# Substitutions in an antibody Fv modelled against a helix-turn-helix regulator

A tryptophan on a β-strand, directly after a lysine-bearing loop, was the most distinctive residue of the site. The target was a helix-turn-helix transcriptional regulator from Actinomycetota, possibly a single domain of it. All structures and binding effects described here were computed, and none was measured.

Target sequence: MAIAEPIACCAPLDQPGLSTEEAVATAELFKALGDPARVRIVNCLATTGEPVCICELNGPLGLAQPTVSHHMKRLVDVGLVEREQRGKWAFFSLKRDAVEKLAYVADLKGACC

Starting Fv: VH: EVQLVESGGGLVQPGGSLRLSCAASGFSIDDFWMDWVRQAPGKGLEWVADVNIEEGLKIYNQRFKGRFTLSVDRSKNTLYLQMNSLRAEDTAVYYCARAEFYPPGLDYWGQGTLVTVSS VL: DIQMTQSPSSLSASVGDRVTITCKASQDVRKFLAWYQQKPGKAPKLLIYSADKLQTGVPSRFSGSGSGTDFTLTISSLQPEDFATYYCQQDYDSTETFGQGTKVEIK

Backbone model:
């Protein structure tokens, strides 16, 4: 998945910072976080420190298993979450480089001089 | 009514082959993990293999080193266990069981079929 | 493989007694643990899944507890129909492993 790279501070306007492709890829990541359930899933994954299966999320989130599964698929498809099959169960974890790049792009208040 | 009926057990000589069947009724095997679990006489339970048809996953206990193979006939709602190169230590009652995709637990079991490997 | 060790291997108790069986995993299995009851000549029956959740149709005198490596099955008031062998099972990694069983006899 292509993630927008930080641009140089105070760059001239005729020196483009983002390609159209990078902007589209970044927008898809933000769209995936545009749902409260998916924000809560990402938060749980960020705070547990270990990969989790969907069965471990149903109770804490108060969501039915098909609902959690649907949201998880969206997060995997956009590249925010990694799926690993471990025998009978699929385990999910954050792709930290993708999350960190997204957080860096979102931190616009300190980007320029 | 959920039912699992195993068949195909019997007496076989070492090195022989046998195919076990597990006919399911009251549910679709497509919607569950389907397992084989065995129990040697006077011994505990040992997991053999399982399959998730929806995901296309077949998982085997490595102790059997590829001698056992799962297959499925969806039109008959039936799970099979092909057992090759049988050894005396494979003598056991073989159970078919099912589990929800989530959470863990084999919630329904058949009554088992006895396989005896003896010369 | 993750080894599952049950204690005790057998016990005798009277109707009405509180019975406790333990199961210890050689590695952390979180709550991926189930308890089964098996009567002679019969298939096992699921009692507890996810370490502490009661299976539908199982009497409430059965309960499970634990997480990680140490697990307990409790029968709060033993009944005559509860004499059986009890097994724990982990299903956390790529292999399923059962404990060796605990035989409960009613005096």
């Amino acid at each position: 998945m292509a993630i927008a790279e930080p641009i140089a501070c105070c760059a001239p306007l005729d020196q483009p910072g983002l390609s159209t492709e990078e902007a589209v890829a970044t927008a898809e990541l933000f769209k995936a976080l545009g749902d409260p359930a998916r924000v809560r899933i990402v938060n749980c994954l960020a705070t547990t420190g270990e990969p989790v299966c969907i069965c471990e999320l149903n109770g804490p989130l108060g969501l039915a298993q098909p609902t959690v599964s649907h949201h998880m698929k969206r997060l995997v498809d956009v590249g925010l979450v990694e799926r690993e099959q471990r025998g009978k169960w699929a385990f999910f974890s954050l792709k930290r480089d993708a999350v960190e790049k997204l957080a860096y792009v979102a931190d616009l208040k300190g980007a320029c001089c | 009514e959920v039912q699992l009926v195993e068949s195909g057990g019997g007496l076989v000589q070492p090195g022989g082959s046998l195919r076990l069947s597990c006919a399911a009724s009251g549910f679709s095997i497509d919607d569950f993990w389907m397992d084989w679990v065995r129990q040697a006489p006077g011994k505990g339970l040992e997991w053999v293999a399982d399959v998730n048809i929806e995901e296309g996953l077949k998982i085997y206990n490595q102790r059997f080193k590829g001698r056992f193979t799962l297959s499925v006939d969806r039109s008959k709602n039936t799970l099979y266990l092909q057992m090759n190169s049988l050894r005396a230590e494979d003598t056991a009652v073989y159970y078919c069981a099912r589990a929800e995709f989530y959470p863990p637990g084999l919630d329904y079991w058949g009554q088992g079929t006895l396989v005896t490997v003896s010369s | 493989d993750i080894q599952m060790t049950q204690s005790p291997s057998s016990l005798s108790a009277s109707v009405g007694d509180r019975v406790t069986i333990t199961c210890k995993a050689s590695q952390d299995v979180r709550k991926f643990l189930a308890w089964y009851q098996q009567k002679p000549g019969k298939a096992p029956k699921l009692l507890i899944y996810s370490a502490d959740k009661l299976q539908t149709g199982v009497p409430s005198r059965f309960s499970g507890s634990g997480s990680g490596t140490d697990f307990t099955l409790t029968i709060s008031s033993l009944q005559p129909e509860d004499f059986a062998t009890y097994y724990c099972q982990q299903d956390y990694d790529s292999t399923e492993t059962f404990g060796q069983g605990t035989k409960v006899e009613i005096k």

Numbering runs sequentially along each chain, without an antibody numbering scheme. Binder residues are marked heavy or light. In the starting model, heavy D35, heavy D50, light D91 and light E96 formed salt bridges with target K88, while neighboring target W89 lay against both chains.

## Step 1

The substitutions were P to R at heavy position 104 and R to G at light position 30. The proline had rested against target W89; the arginine had formed salt bridges with target E50 and E56 and hydrogen-bonded to the P51 backbone. The pair was computed to be strongly unfavorable and was dropped. No reliable complex emerged, perhaps because glycine offered the acidic patch no counter-charge.

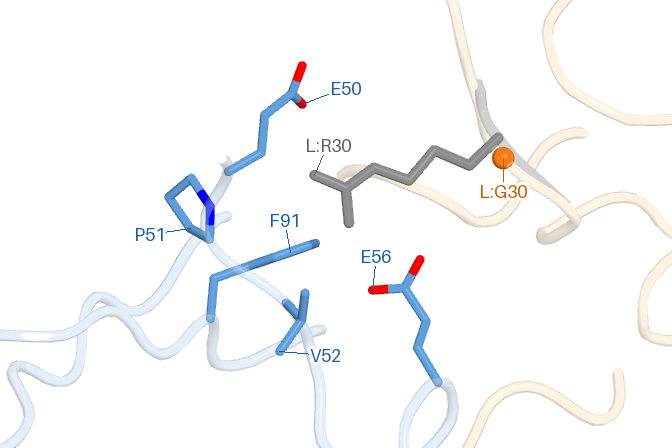
R to G at light 30, overlaid on the earlier pose near target E50, P51 and E56, with the old side chain gray, the new orange and target residues blue. Dashes in these pictures mark polar contacts in a single prediction; the text goes by what most predictions agree on, which may be fewer bonds.

## Step 2

D to Y at heavy position 50 accompanied Y to F at light position 92. The aspartate had paired with target K88, and the tyrosine had touched target F91. By the model, this variant was more likely to bind, and it became the best design so far. Heavy Y50 lay against K88 and light F92 still met F91, while light D91 traded its K88 salt bridge for a hydrogen bond to W89. A ring may suit the lysine's hydrocarbon stem, though neither substitution was isolated.

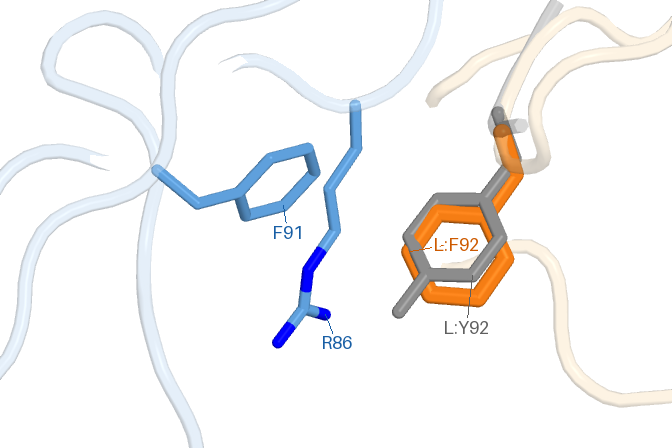
Y to F at light 92, with target R86 and F91.

## Step 3

Next came Y to Q at heavy position 102, which had contacted target C55, Q65 and W89, and D to T at light position 91, which had touched and hydrogen-bonded to W89. Predicted binding was about unchanged, so neither was kept. Glutamine retained only W89, and threonine only a backbone hydrogen bond. A new salt bridge from heavy E55 to target R83 may have offset the losses.

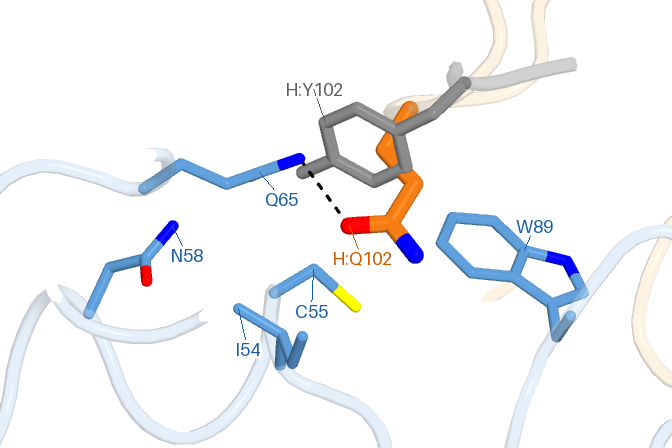
Y to Q at heavy 102, with target C55, Q65 and W89.

## Step 4

A reversion, Y to D at heavy position 50, beside target K88, was combined with D to S at light position 91, beside target W89. The computed effect was neutral, and the best design so far stood. Aspartate restored its salt bridge, and serine kept the backbone hydrogen bond to W89. Either a charge or a ring at heavy 50 appeared workable.

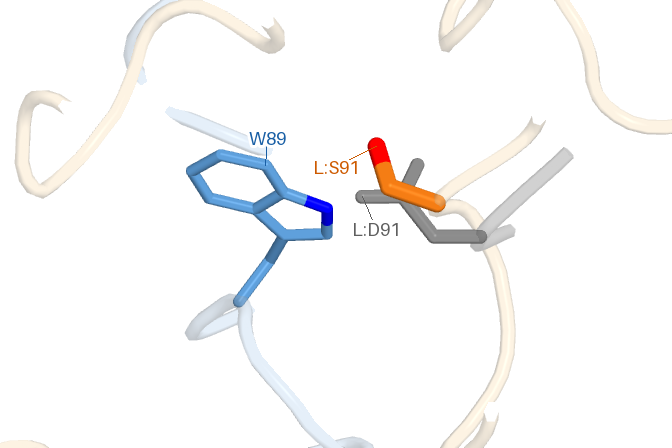
D to S at light 91, with target W89.

## Step 5

This step made D to L at heavy position 35 and F to L at light position 32. The aspartate had bridged to target K88, and the ring had nestled among target C53, C55, E56, W89 and F91. The model judged the variant far less likely to bind, and it was discarded. It could not be placed with confidence, plausibly because a charge pair and a broad aromatic contact were removed together.

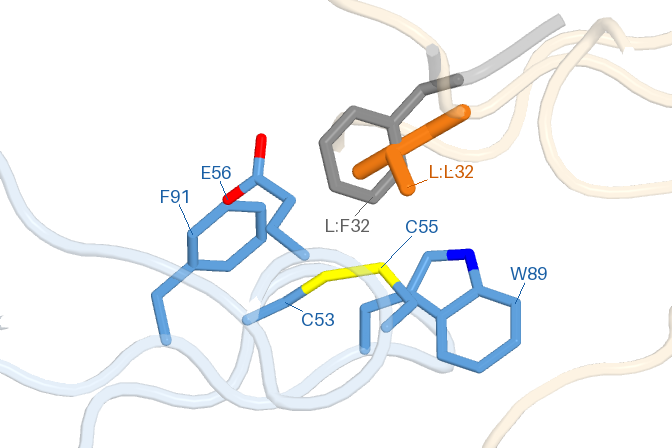
F to L at light 32, with target C53, C55, E56, W89 and F91.

## Step 6

The light chain received R to Y at position 30 and F to I at position 32, where the old residues had covered the target's acidic patch and cysteines, respectively. These were computed to be highly unfavorable and were not retained. Tyrosine made no lasting contact, and isoleucine reached only target W89. Both the positive charge and the flat ring were probably missed.

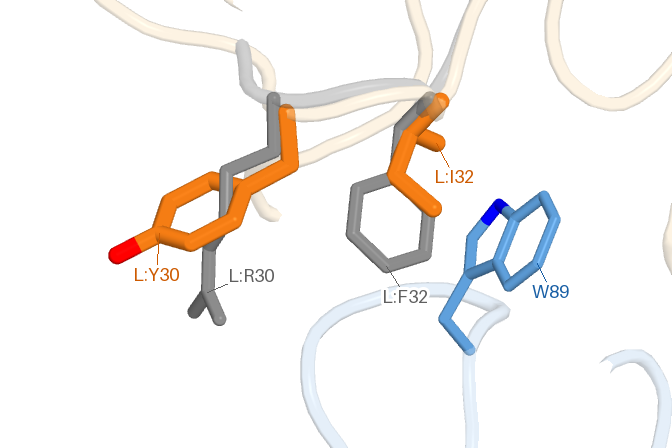
R to Y at light 30 and F to I at light 32, with target W89 and the old binder overlaid on the new pose.

## Step 7

The heavy chain took W to Y at position 33, which had lain against target G87 and K88, and P to L at position 103, which had grazed W89. Binding became less likely, by the model, and both were set aside. Tyrosine hydrogen-bonded to target Q85 and the K88 backbone, while leucine made only glancing contacts. The new bonds may not have repaid the smaller ring and the lost contacts of heavy P104 with K88 and light D91 with W89.

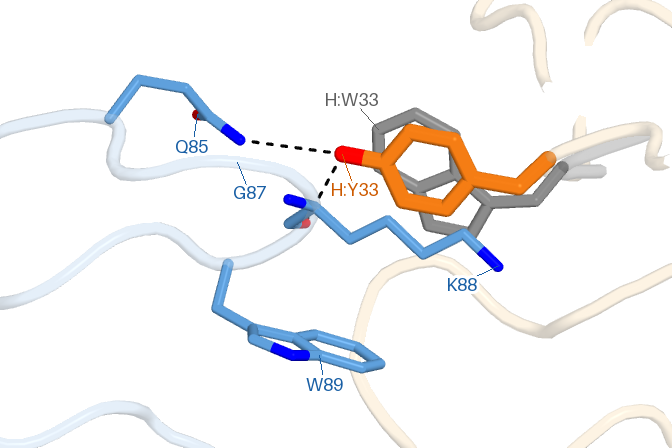
W to Y at heavy 33, with target Q85, G87 and K88 and the old binder overlaid on the new pose.

## Step 8

Two heavy tyrosines were replaced: Y to H at position 50, against target K88, and Y to I at position 102, against target C55, Q65 and W89. The computed result was unfavorable, and the tyrosines stayed. Histidine still touched K88, but isoleucine met only Q65, without tyrosine's hydrogen bond to it. Unlike step 3, no new salt bridge appeared, which might explain the difference.

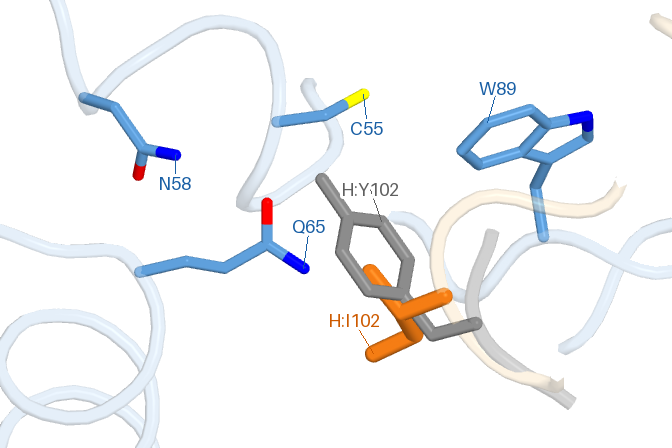
Y to I at heavy 102, with target C55, Q65 and W89.

## Step 9

A to S at heavy position 99 was paired with S to Y at light position 94. The old residues had only brushed target K88 and target R86 and G87, respectively. This variant was less likely to bind, by the model, and was left behind. Serine remained marginal, whereas tyrosine settled against R86 and G87. Heavy Y102 gained contacts, but light R30 and F32 lost their packing against target E56, suggesting that added bulk shifted the Fv.

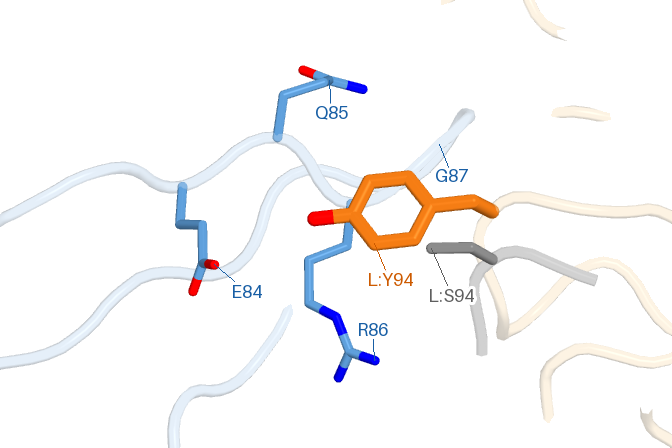
S to Y at light 94, with target R86 and G87.

## Step 10

D to A at heavy position 35, a partner of target K88, came with F to Q at light position 32, the ring beside the target cysteines. The combination was computed to be very unfavorable and was rejected. As in step 5, no dependable pose was found. Small or polar replacements apparently served no better than leucines, although the two positions' contributions remained entangled.

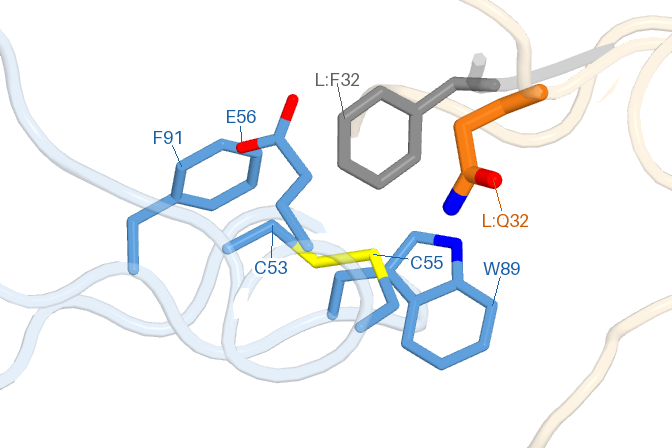
F to Q at light 32, with target C53, C55, E56, W89 and F91.

## Step 11

The light substitutions were R to F at position 30, which had paired with target E50 and E56, and F to G at position 92, which had leaned on target F91. Modelled binding became much less likely, so neither was adopted. Phenylalanine merely skimmed E56, and glycine had no stable contact. Light F32 also lost target C53, C55 and E56, suggesting that its neighbors helped to seat it.

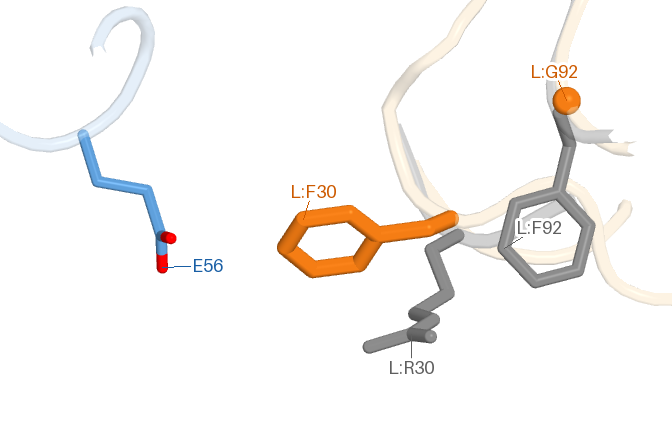
R to F at light 30 and F to G at light 92, with target E56 and the old binder overlaid on the new pose.

## Step 12

Adjacent heavy prolines were changed, P to R at position 103 and P to A at position 104. The first had grazed target W89, and the second had contacted K88 and W89. The pair was computed to be favorable and was carried forward. Arginine remained peripheral, alanine kept W89, and heavy Y50 gained target G87. These contacts hardly explained the gain; the loop may have fitted more easily without prolines.

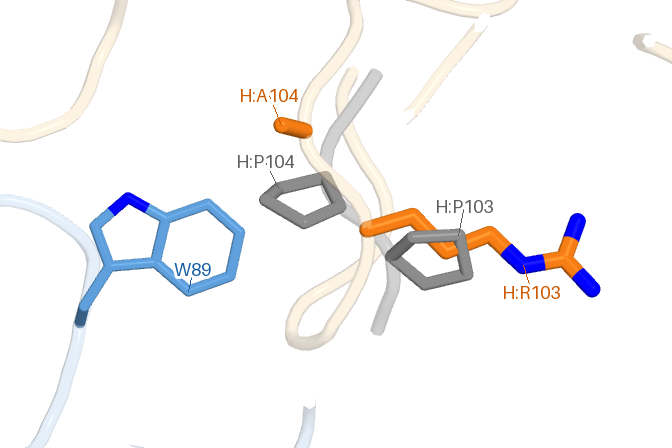
P to R at heavy 103 and P to A at heavy 104, with target W89 and the old binder overlaid on the new pose.

## Step 13

A to P at heavy position 104 was tested with D to S at light position 91; both old residues had touched target W89. The model found binding about as likely as before, leaving the best design so far in place. Proline met W89, and serine preserved the backbone hydrogen bond. Removing that proline was therefore perhaps not essential in step 12.

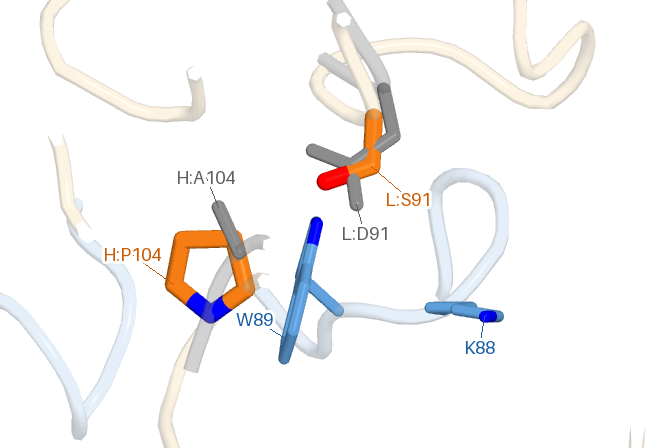
D to S at light 91 and A to P at heavy 104, with target K88 and W89.

## Step 14

L to T at heavy position 106, at the fringe of target K88, joined F to L at light position 32, beside the target cysteines. Together they were computed to be unfavorable and were abandoned. Threonine held no consistent contact, and leucine kept only target W89. Leucine probably could not span the surface that the ring had covered.

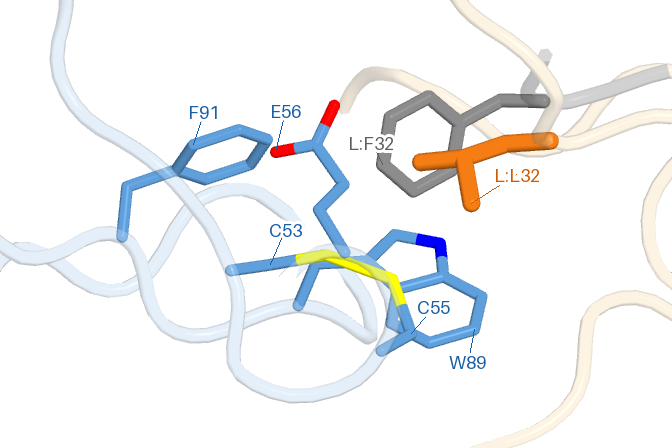
F to L at light 32, with target C53, C55, E56, W89 and F91.

## Step 15

Two charges were reversed: R to E at heavy position 103, which had skimmed target W89, and D to K at light position 91, which had bonded to W89 through its backbone. By the model, the variant was far less likely to bind, and it went no further. No trustworthy pose resulted. The new lysine may have crowded or repelled target K88.

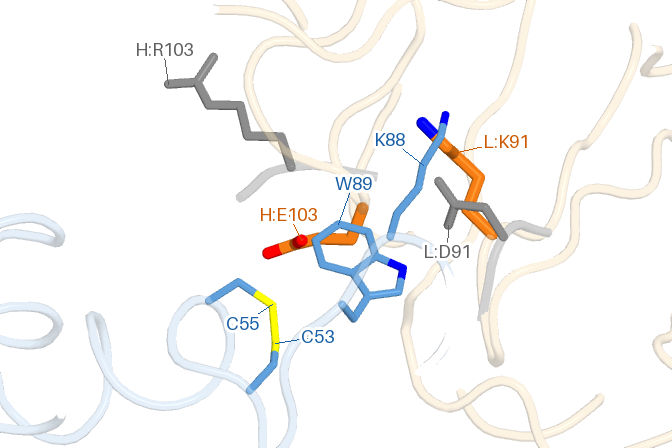
R to E at heavy 103 and D to K at light 91, overlaid on the earlier pose near target K88 and W89.

## Step 16

R to T at heavy position 103, at the edge of target W89, accompanied R to Y at light position 30, which had engaged target P51 and E56. The computed effect was severely unfavorable, and both arginines remained. Threonine stayed peripheral, tyrosine again found no firm partner, and light F32 lost E56. The missing salt bridge was the likelier cause.

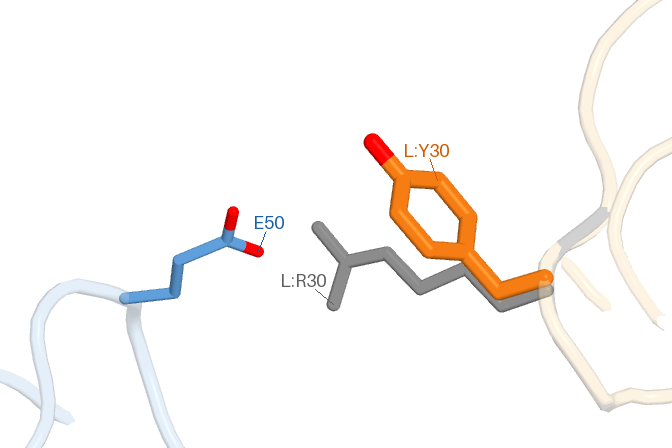
R to Y at light 30, with target E50 and the old binder overlaid on the new pose.

## Step 17

Two light aspartates were replaced: D to T at position 91, against target W89, and D to S at position 93, loosely beside target G87. The model rated this variant more likely to bind, and both substitutions were kept. Threonine maintained the backbone hydrogen bond, and serine made no persistent contact. Heavy Y102 gained target C55, and light E96 packed against K88. Shedding acids that lacked salt bridges may have lowered the cost of displacing water.

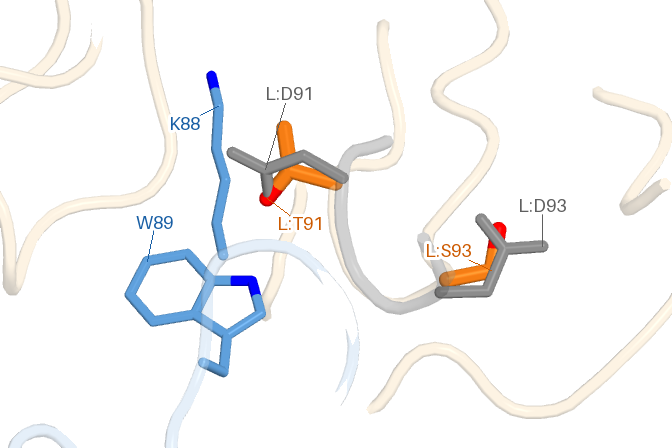
D to T at light 91 and D to S at light 93, with target K88 and W89.

## The resulting design

The best design overall came from step 17 and carried heavy Y50, R103 and A104 with light T91, F92 and S93. It was far more likely to bind than the start, by the model, although its interface was predicted with only moderate confidence.

Final Fv: VH: EVQLVESGGGLVQPGGSLRLSCAASGFSIDDFWMDWVRQAPGKGLEWVAYVNIEEGLKIYNQRFKGRFTLSVDRSKNTLYLQMNSLRAEDTAVYYCARAEFYRAGLDYWGQGTLVTVSS VL: DIQMTQSPSSLSASVGDRVTITCKASQDVRKFLAWYQQKPGKAPKLLIYSADKLQTGVPSRFSGSGSGTDFTLTISSLQPEDFATYYCQQTFSSTETFGQGTKVEIK

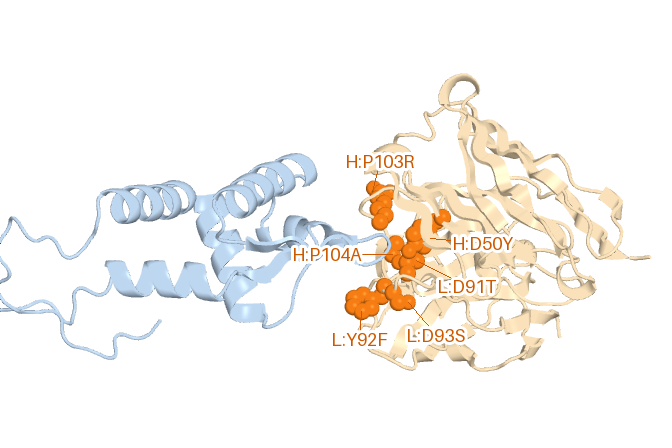
The whole final complex, with the target pale blue, the binder pale orange and side chains that differ from the start as orange spheres.

## What the predictions favored

Because substitutions came in pairs, these preferences were inferred. The predictions favored arginine at light 30 for target E50 and E56, and phenylalanine at light 32 across target C53, C55, W89 and F91. Every variant replacing either fared worse. Target K88 suited acids at heavy 35 and light 96, flanked by heavy W33 and Y50, although aspartate also served at heavy 50.

Target W89 accepted alanine or proline at heavy 104 and a small residue at light 91 that preserved the backbone hydrogen bond. Rings at light 92 and heavy 102 covered target F91 and the C55–Q65 surface, respectively. The predictions argued against removing the charge at light 30 or heavy 35, shrinking the light-chain rings, placing long basic side chains at light 91 or heavy 104, and adding bulk at light 94.